An arginine stands out along a leucine-rich helical stretch of the target, a YbaB/EbfC family nucleoid-associated protein from Nocardia. It offers a binder both a long side chain to lie against and a charged tip for hydrogen bonding.

Target sequence: MRKRVSKVNEDEKQVRNDLLRVELDELLSSFDQQRERLEEVRSRLASTTVTVWSPDNLVRVDSNAAGIPFGVHFDPMAFKRSTPDKLARSTLEAVQTAARRAGEAAQHAIAPLQAMSAEVPDLPELIPGAPSVRELFASISGLPATEPPEALSEPIEEDDDQYYRNRSYLNPDR

The starting design is a three-helix minibinder of 69 residues: SIIEESLRVAGELAPEFADLLQRAIDRARAENPGDSDEAQFNIEAASLRALRAIMNGYTVRVLRGEIPN

Folding the sequences together gives this model.
């Protein structure tokens, strides 16, 4: 009786040790694969650009994945077909739209990595005072020239707004 | 051991991650006193959970450009 109970206890200990060893090995292997994906994601973000025309088609804005504009261009007829105030509004709208689309592109690129982060406890839960990884993912601001704006949650239907609001093509506010 | 290997891996990612993992291990030991097999298992399991969270932290810091991949 006692000998059988002691053998069962040793078997339970061995099973638990084997589970932890398997878990560690899986973690290490998965992380090696994730490091390769991580470099691909950085490269894609660094090369991502967004080009947006204002609703009136008079202003084009080029932005990086962080939503930071690096080009603003006027249609050759812009000053003839518009006013300074209207062009300023068109520029602001294009910048804001480009920021939203840049945020969506960056979010799609990081989403698989972010999903894996959500499956584990955050650092502050395990180490009081440690920075939150989940919050850092949500506000990735340190990426070289590719950090997305806060518009990450906005749907792609923002392009449909141009369809429904094609008034910029039909509204020559002069 | 699992703890020793976890600490080595964390340190290879960045020096501060070994320190973070050690803090998590110290907390787990305080929460699991004694020499029982169950206490040791709980400490090792907590070490693996912390290592996984640290690896997510590594990913973010690389994406932010703070450390090299």
């Amino acid at each position: 009786m006692r000998k059988r109970v002691s053998k069962v206890n040793e078997d339970e200990k061995q099973v638990r040790n084997d589970l932890l060893r398997v878990e560690l090995d899986e973690l290490l292997s998965s992380f090696d694969q994730q490091r390769e994906r991580l470099e691909e994601v950085r490269s894609r973000l660094a090369s991502t650009t967004v080009t947006v025309w204002s609703p009136d088609n008079l202003v084009r804005v080029d932005s990086n994945a962080a939503g930071i504009p690096f080009g603003v261009h006027f249609d050759p007829m812009a000053f003839k077909r518009s006013t300074p105030d209207k062009l300023a509004r068109s520029t602001l709208e294009a910048v804001q739209t480009a920021a939203r689309r840049a945020g969506e592109a960056a979010q799609h690129a990081i989403a698989p990595l972010q999903a894996m982060s959500a499956e584990v406890p955050d650092l502050p839960e395990l180490i009081p005072g440690a920075p939150s990884v989940r919050e850092l993912f949500a506000s990735i601001s340190g990426l070289p020239a590719t950090e997305p704006p806060e518009a990450l949650s906005e749907p792609i239907e923002e392009d449909d707004d141009q369809y429904y609001r094609n008034r910029s093509y039909l509204n020559p506010d002069r | 051991s699992i703890i020793e290997e976890s600490l080595r891996v964390a340190g290879e990612l960045a020096p501060e991650f070994a320190d973070l993992l050690q803090r998590a291990i110290d907390r787990a030991r305080a929460e699991n006193p004694g020499d029982s097999d169950e206490a040791q298992f709980n400490i090792e399991a907590a070490s693996l959970r912390a290592l996984r969270a640290i690896m997510n932290g590594y990913t973010v810091r690389v994406l932010r450009g703070e450390i090299p991949n």

The binder's third helix makes most of the contacts and, with the tail, meets that arginine, target Arg35. Its first helix lies along target Leu20 to Phe31, and its second meets the loop around target Ile127. All structures and binding effects here are computed, not measured. Each trial makes substitutions in the reference, the best design so far, which is initially the starting design.

## Trial 1: Arg27 and Asn56

What do you predict R27W and N56S do to target engagement?

Result: Probably weaker engagement, so the reference stays. In helix 2, tryptophan trades the binder arginine's hydrogen bonds to the backbone of target Glu125 and Leu126 for packing along the neighbouring loop. Binder Ser56 hydrogen-bonds to target Ser117, but the binder shifts, and its Leu20 and Ala24 leave target Ile127. The disturbed hold on this loop may explain the loss.

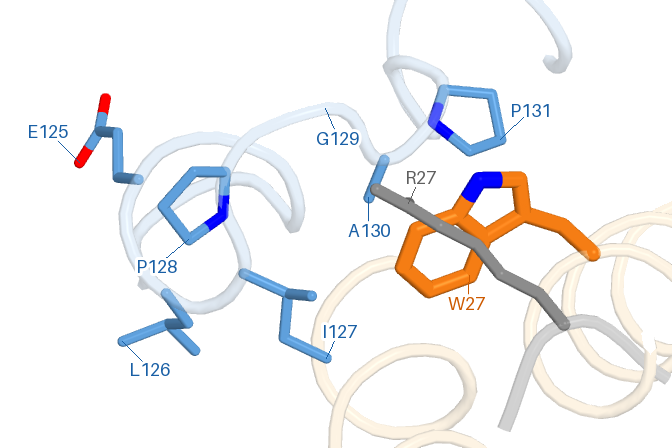
R27W beside target Glu125 to Pro131, with the old side chain gray, the new one orange and target residues blue. In every panel, a dashed line is a polar contact in that particular model; the text follows the consensus of the predictions, so the two can differ.

## Trial 2: Gly57 and Tyr58

Would G57Q and Y58W make the design bind any differently from the reference?

Result: No, essentially no differently in the prediction, and neither is kept. In helix 3, Gln57 reaches target Leu123, Pro131 and Val133, where glycine only grazes Val133. Binder Trp58 adds target Leu38 but lacks tyrosine's hydrogen bond to target Arg35. Gains and losses may cancel.

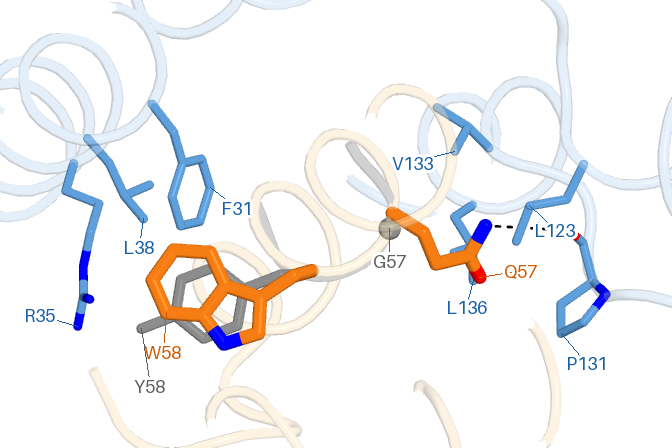
Y58W and G57Q with target Phe31, Arg35, Leu38, Leu123, Pro131 and Val133.

## Trial 3: Arg23

How would you rate R23E as a modification to binding?

Result: Neutral, most likely, and the reference stands. Either side chain rests against target Ile127 from helix 2. Neither forms a salt bridge with the target, which may be why reversing the charge matters so little in the model.

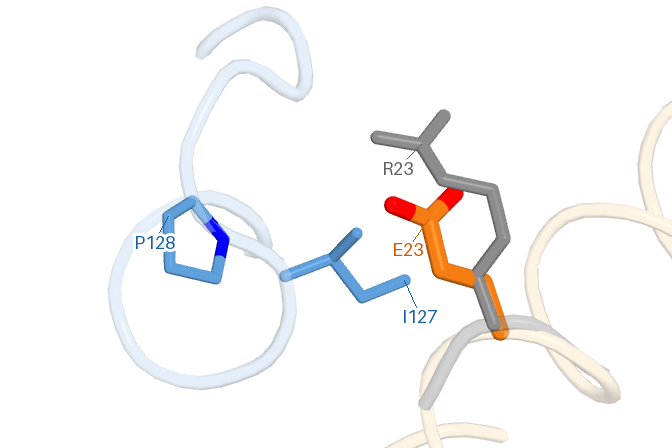
R23E beside target Ile127 and Pro128.

## Trial 4: Glu5 and Glu44

Before E5I and E44D go on an order sheet, do they hurt binding?

Result: No, they are predicted to be essentially neutral and are set aside. In helix 1, Ile5 keeps glutamate's contact with target Leu24 but loses its salt bridge to target Arg21, suggesting that the bridge is dispensable. Binder position 44 only brushes target Leu20 either way.

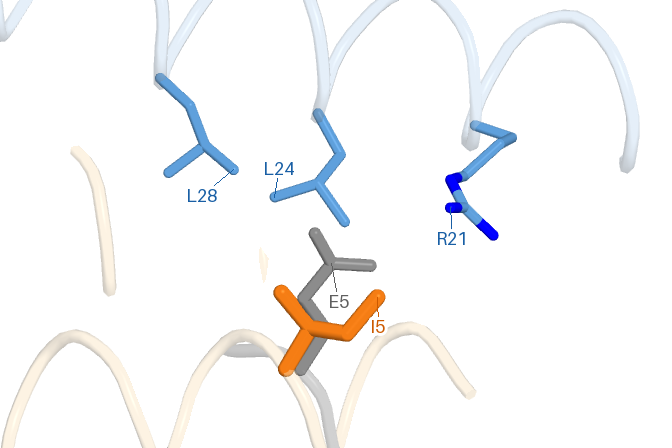
E5I with target Arg21, Leu24 and Leu28.

## Trial 5: Leu20 and Leu63

Do L20A and L63F hurt binding?

Result: Yes, predicted binding suffers greatly, and both are dropped. The shorter binder Ala20 loses target Ile127. Late in helix 3, Phe63 keeps target Leu38 but exchanges Ile140 for Val41 and Ile110, while binder Tyr58 loses target Arg35. Too little bulk at one site or too much at the other could be responsible.

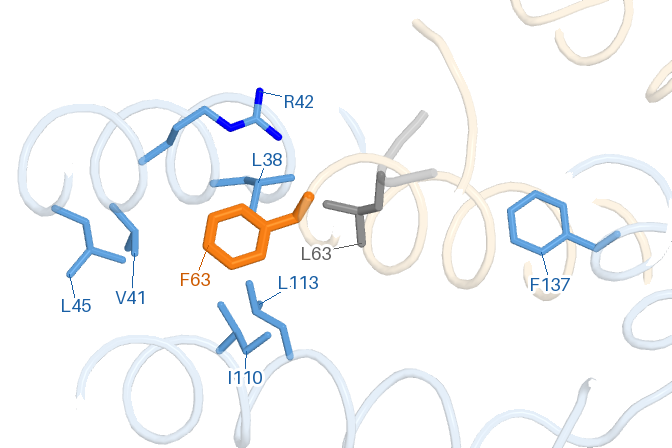
L63F among target Leu38, Val41, Arg42, Ile110 and Phe137.

## Trial 6: Glu5 and Tyr58

What is the effect of E5L and Y58D on binding?

Result: Negative, by a large predicted margin, so the reference holds. The binder shifts, and neither new side chain keeps a steady contact. Aspartate cannot replace the ring of binder Tyr58 against target Phe31 and Arg35. Since position 5 tolerates isoleucine in trial 4, Y58D is the likelier cause, though it is not tested alone.

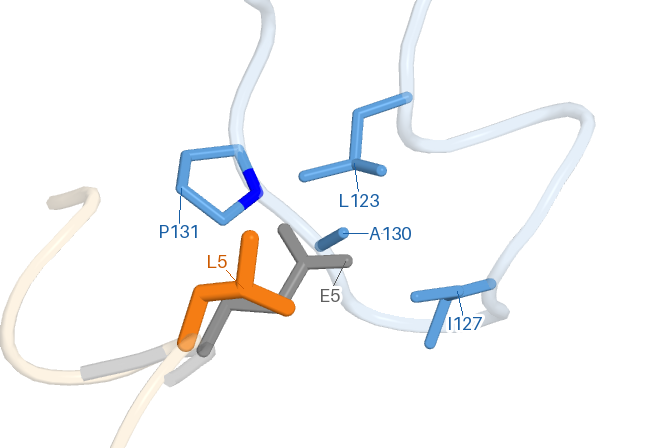
E5L, with the old binder laid onto the new pose and target Leu123, Ile127, Ala130 and Pro131 drawn.

## Trial 7: Arg52

What consequence do you expect from R52Y for target engagement?

Result: Weaker predicted engagement, so arginine stays. From the middle of helix 3, both side chains touch target Leu27 and Val120, but only arginine forms a salt bridge with target Glu23. A rigid, neutral ring may suit this partly acidic spot less than a flexible, positive chain.

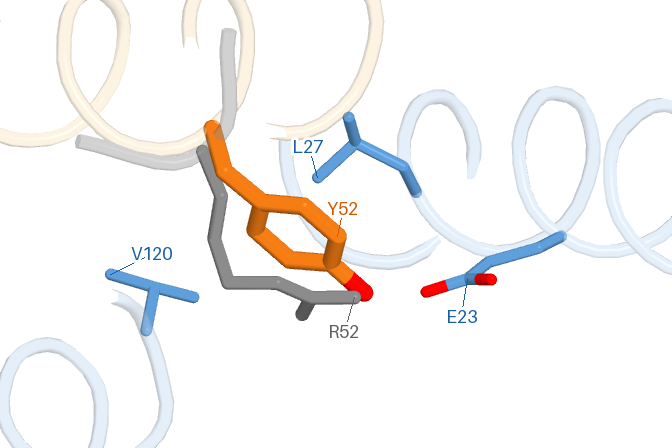
R52Y with target Glu23, Leu27 and Val120.

## Trial 8: Glu5 and Asn56

Would E5R and N56L change how strongly the design binds?

Result: No, computed binding is about the same, and neither is retained. Binder position 5 switches its salt bridge from target Arg21 to Asp25. Binder Leu56 keeps asparagine's contact with target Ser117 and adds Met116 and Val120. Extra contacts need not improve a design.

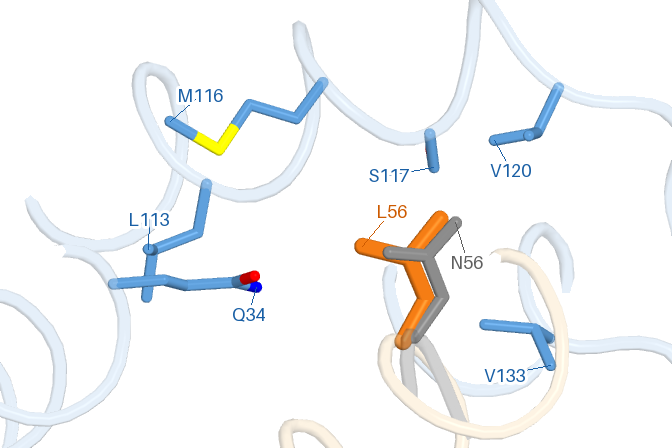
N56L near target Met116, Ser117 and Val120.

## Trial 9: Arg64

How does R64L rate as a modification to binding?

Result: Beneficial, the prediction says, and this design becomes the reference. At the end of helix 3, arginine only skims target Leu136, Ser139, Ile140 and Leu143. Leucine settles against target Ile140, and binder Leu63 gains target Val41. A nonpolar side chain plausibly fits this greasy patch better. The gain comes even though binder Arg52 loses its salt bridge.

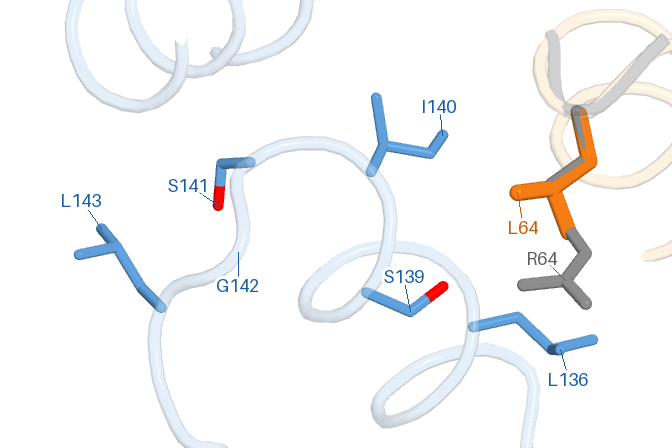
R64L beside target Leu136, Ser139, Ile140 and Leu143.

## Trial 10: Asp37

If you were ordering D37L, should you expect binding to suffer?

Result: No, it is modelled as essentially neutral and is not adopted. At the start of helix 3, leucine still touches target Lys13 but gives up aspartate's salt bridge to it. A new bridge from binder Glu38 to target Arg16 may compensate.

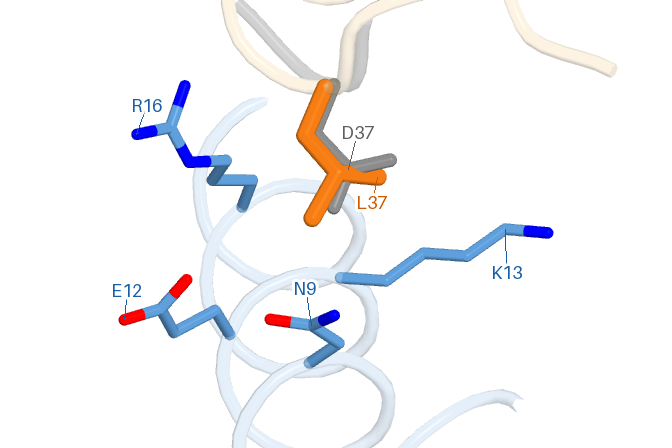
D37L with target Asn9, Glu12, Lys13 and Arg16.

## Trial 11: Ala24 and Val62

Do A24R and V62I harm binding?

Result: Yes, they hurt predicted binding and are discarded. Binder Ala24 sits against target Ile127, whereas the longer arginine hardly engages it. Binder Ile62 meets target Leu38 as valine does, but nearby binder Tyr58 and Asn69 lose hydrogen bonding to target Arg35. Added bulk at either position may disturb the fit.

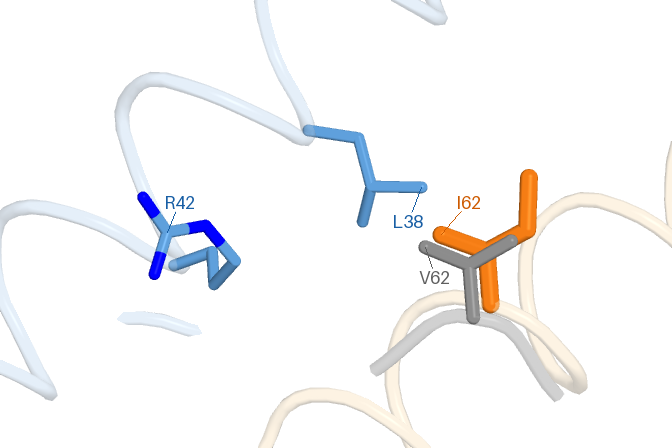
V62I beside target Leu38 and Arg42.

## Trial 12: Leu48

What verdict describes the effect of L48N on binding?

Result: Neutral, as computed, leaving the reference unchanged. Leucine in helix 3 lies against target Leu20, Glu23 and Leu24. Asparagine instead hydrogen-bonds to target Glu23 and the backbone of target Leu20, apparently an even exchange of packing for polar bonds.

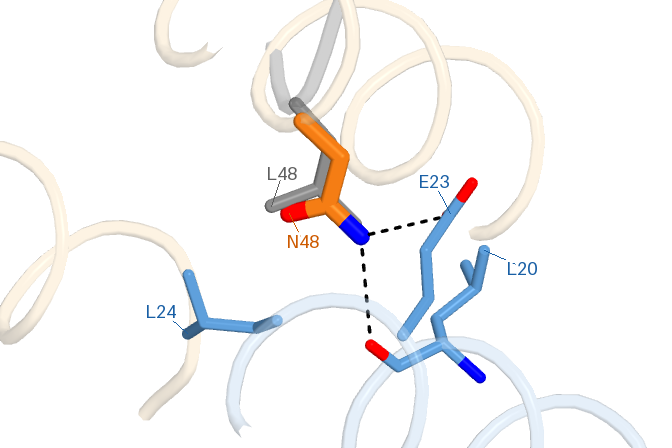
L48N with target Leu20, Glu23 and Leu24.

## Trial 13: Phe41 and Asn56

What is your forecast for target engagement with F41Y and N56P?

Result: Stronger predicted engagement, and both enter the reference. Binder Tyr41 keeps phenylalanine's contacts with target Arg16 and Leu20, while Pro56 holds target Ser117 and adds Val120. Salt bridges form from binder Glu38 to target Arg16 and from binder Arg52 to target Glu23. Proline usually strains a helix, yet here it might adjust how helix 3 sits. Neither substitution can be credited alone.

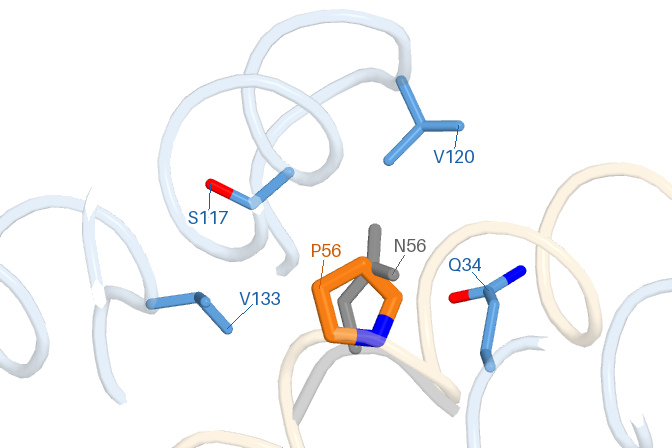
N56P among target Gln34, Ser117, Val120 and Val133.

## Trial 14: Asp37 and Asn69

Would the design bind any differently with D37S and N69F?

Result: Yes, more weakly in the model, so both are left behind. Binder Ser37 loses the salt bridge to target Lys13. At the binder's tail, Phe69 lies against target Leu38, Glu39 and Arg42 but forfeits asparagine's hydrogen bonds to Arg35 and Glu39. Trial 10 tolerates losing the same bridge, which points tentatively to the tail.

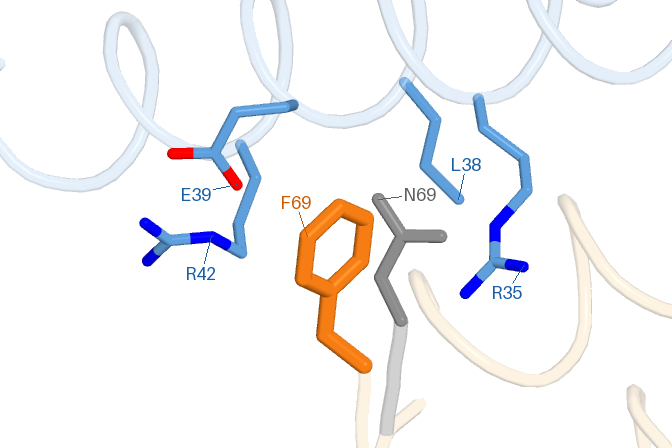
N69F with target Arg35, Leu38, Glu39 and Arg42.

## Trial 15: Arg52

What rating would you give R52F for binding?

Result: Very harmful, by prediction, and arginine is retained. Phenylalanine keeps the contacts with target Leu27 and Val120 but cannot pair with target Glu23, echoing tyrosine in trial 7. Trial 9 improves while losing that bridge, so the bridge alone seems insufficient to explain so large a drop.

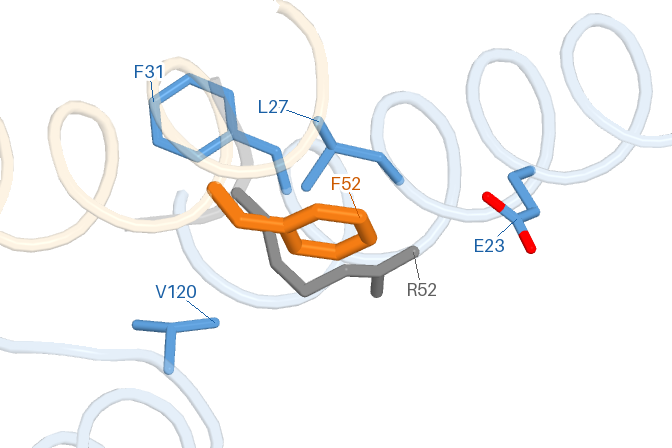
R52F beside target Glu23, Leu27, Phe31 and Val120.

## Trial 16: Ala53 and Leu64

Before you order A53N and L64M, do they cost any binding?

Result: Yes, predicted binding suffers badly, and the reference remains. In helix 3, Asn53 presses against target Val120, Pro121 and Leu126, which alanine scarcely reaches, and hydrogen-bonds to the Pro121 backbone. Binder Met64 keeps target Ile140 but loses Leu136. Elsewhere, the salt bridge to target Arg16 and some hydrogen bonding to target Arg35 disappear, so the local gains may come at the expense of the wider fit.

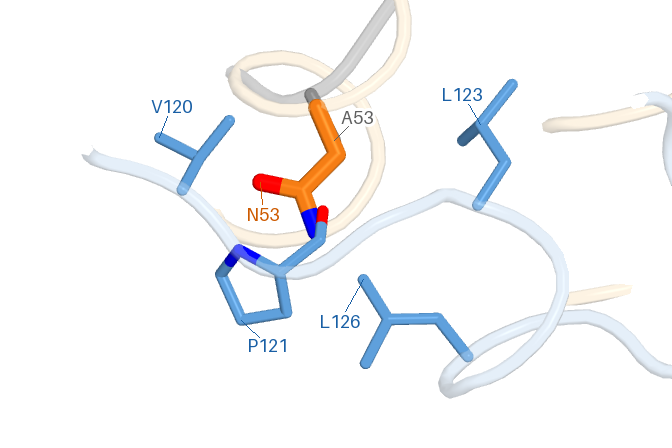
A53N among target Val120, Pro121, Leu123 and Leu126.

## Trial 17: Ala45

Does A45R hurt binding?

Result: No, expected binding is essentially unchanged, and alanine stays. Both side chains make only glancing contact with target Leu20 from helix 3, so the arginine probably extends into solvent.

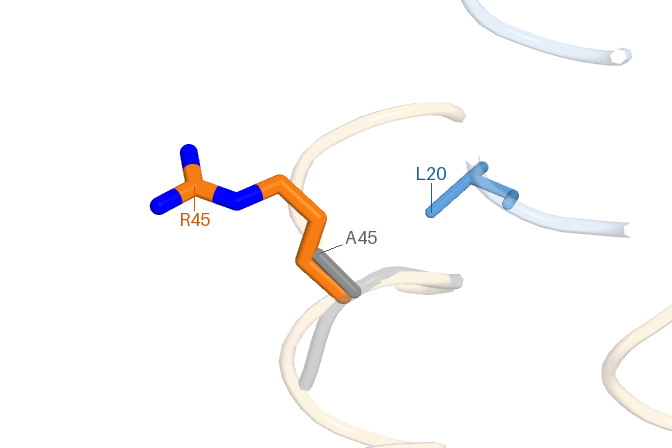
A45R near target Leu20.

## Trial 18: Leu48 and Gly57

How do L48K and G57L affect binding?

Result: Positively, in the prediction, and both join the reference. Binder Lys48 preserves leucine's contacts with target Leu20, Glu23 and Leu24, although binder Arg52 loses its bridge. Binder Leu57 reaches target Leu123, Pro131 and Val133, which glycine leaves almost untouched, and binder Ile54 gains target Ile127. Covering this nonpolar patch is a plausible cause, but the lysine may also contribute.

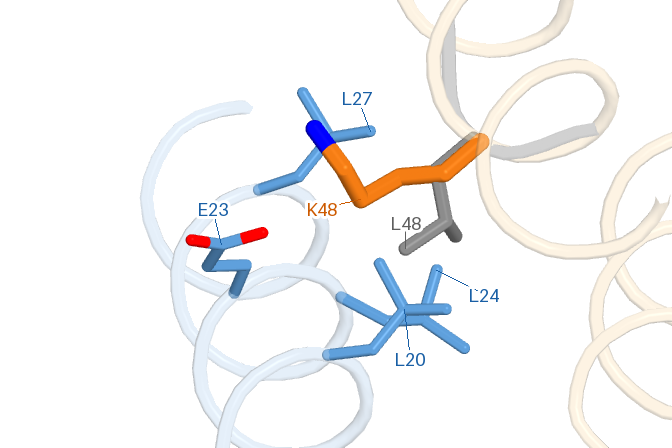
L48K with target Leu20, Glu23, Leu24 and Leu27.

## The design and its lessons

The best design carries F41Y, L48K, N56P, G57L and R64L. It is predicted to bind far better than the start, with a confidently modelled interface.

Final sequence: SIIEESLRVAGELAPEFADLLQRAIDRARAENPGDSDEAQYNIEAASKRALRAIMPLYTVRVLLGEIPN

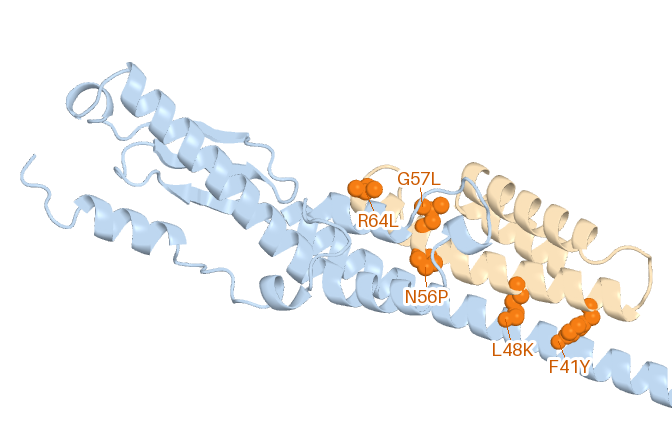
The whole final complex, with the target pale blue, the binder pale orange and side chains that differ from the start as orange spheres.

The predictions favor a largely nonpolar face on binder helix 3. Leu51 and Met55 cover target Leu27, while Thr59, Val60, Val62 and Leu63 meet the surface around target Leu38 and Phe137. Leucine at binder position 64, against target Ile140, is the only improvement isolated by a single substitution. Binder Tyr41 with Pro56, and Lys48 with Leu57, are supported only as pairs.

Around this core, they favor arginine at binder position 52, an aromatic ring at 58 against target Phe31 and Arg35, and a hydrogen-bonding residue at 69. In helix 2, they favor keeping Leu20, a small Ala24 and Arg27 against the target's Ile127 loop. Binder positions 5, 23, 37, 44 and 45 appear more permissive.

The clearest thing to avoid is an aromatic replacement for binder Arg52. With less certainty, because the substitutions come in pairs, the predictions also disfavor aspartate at binder position 58, alanine at 20, and added bulk at 24, 27, 53, 62, 63 or 69, even where the new side chain gains contacts of its own.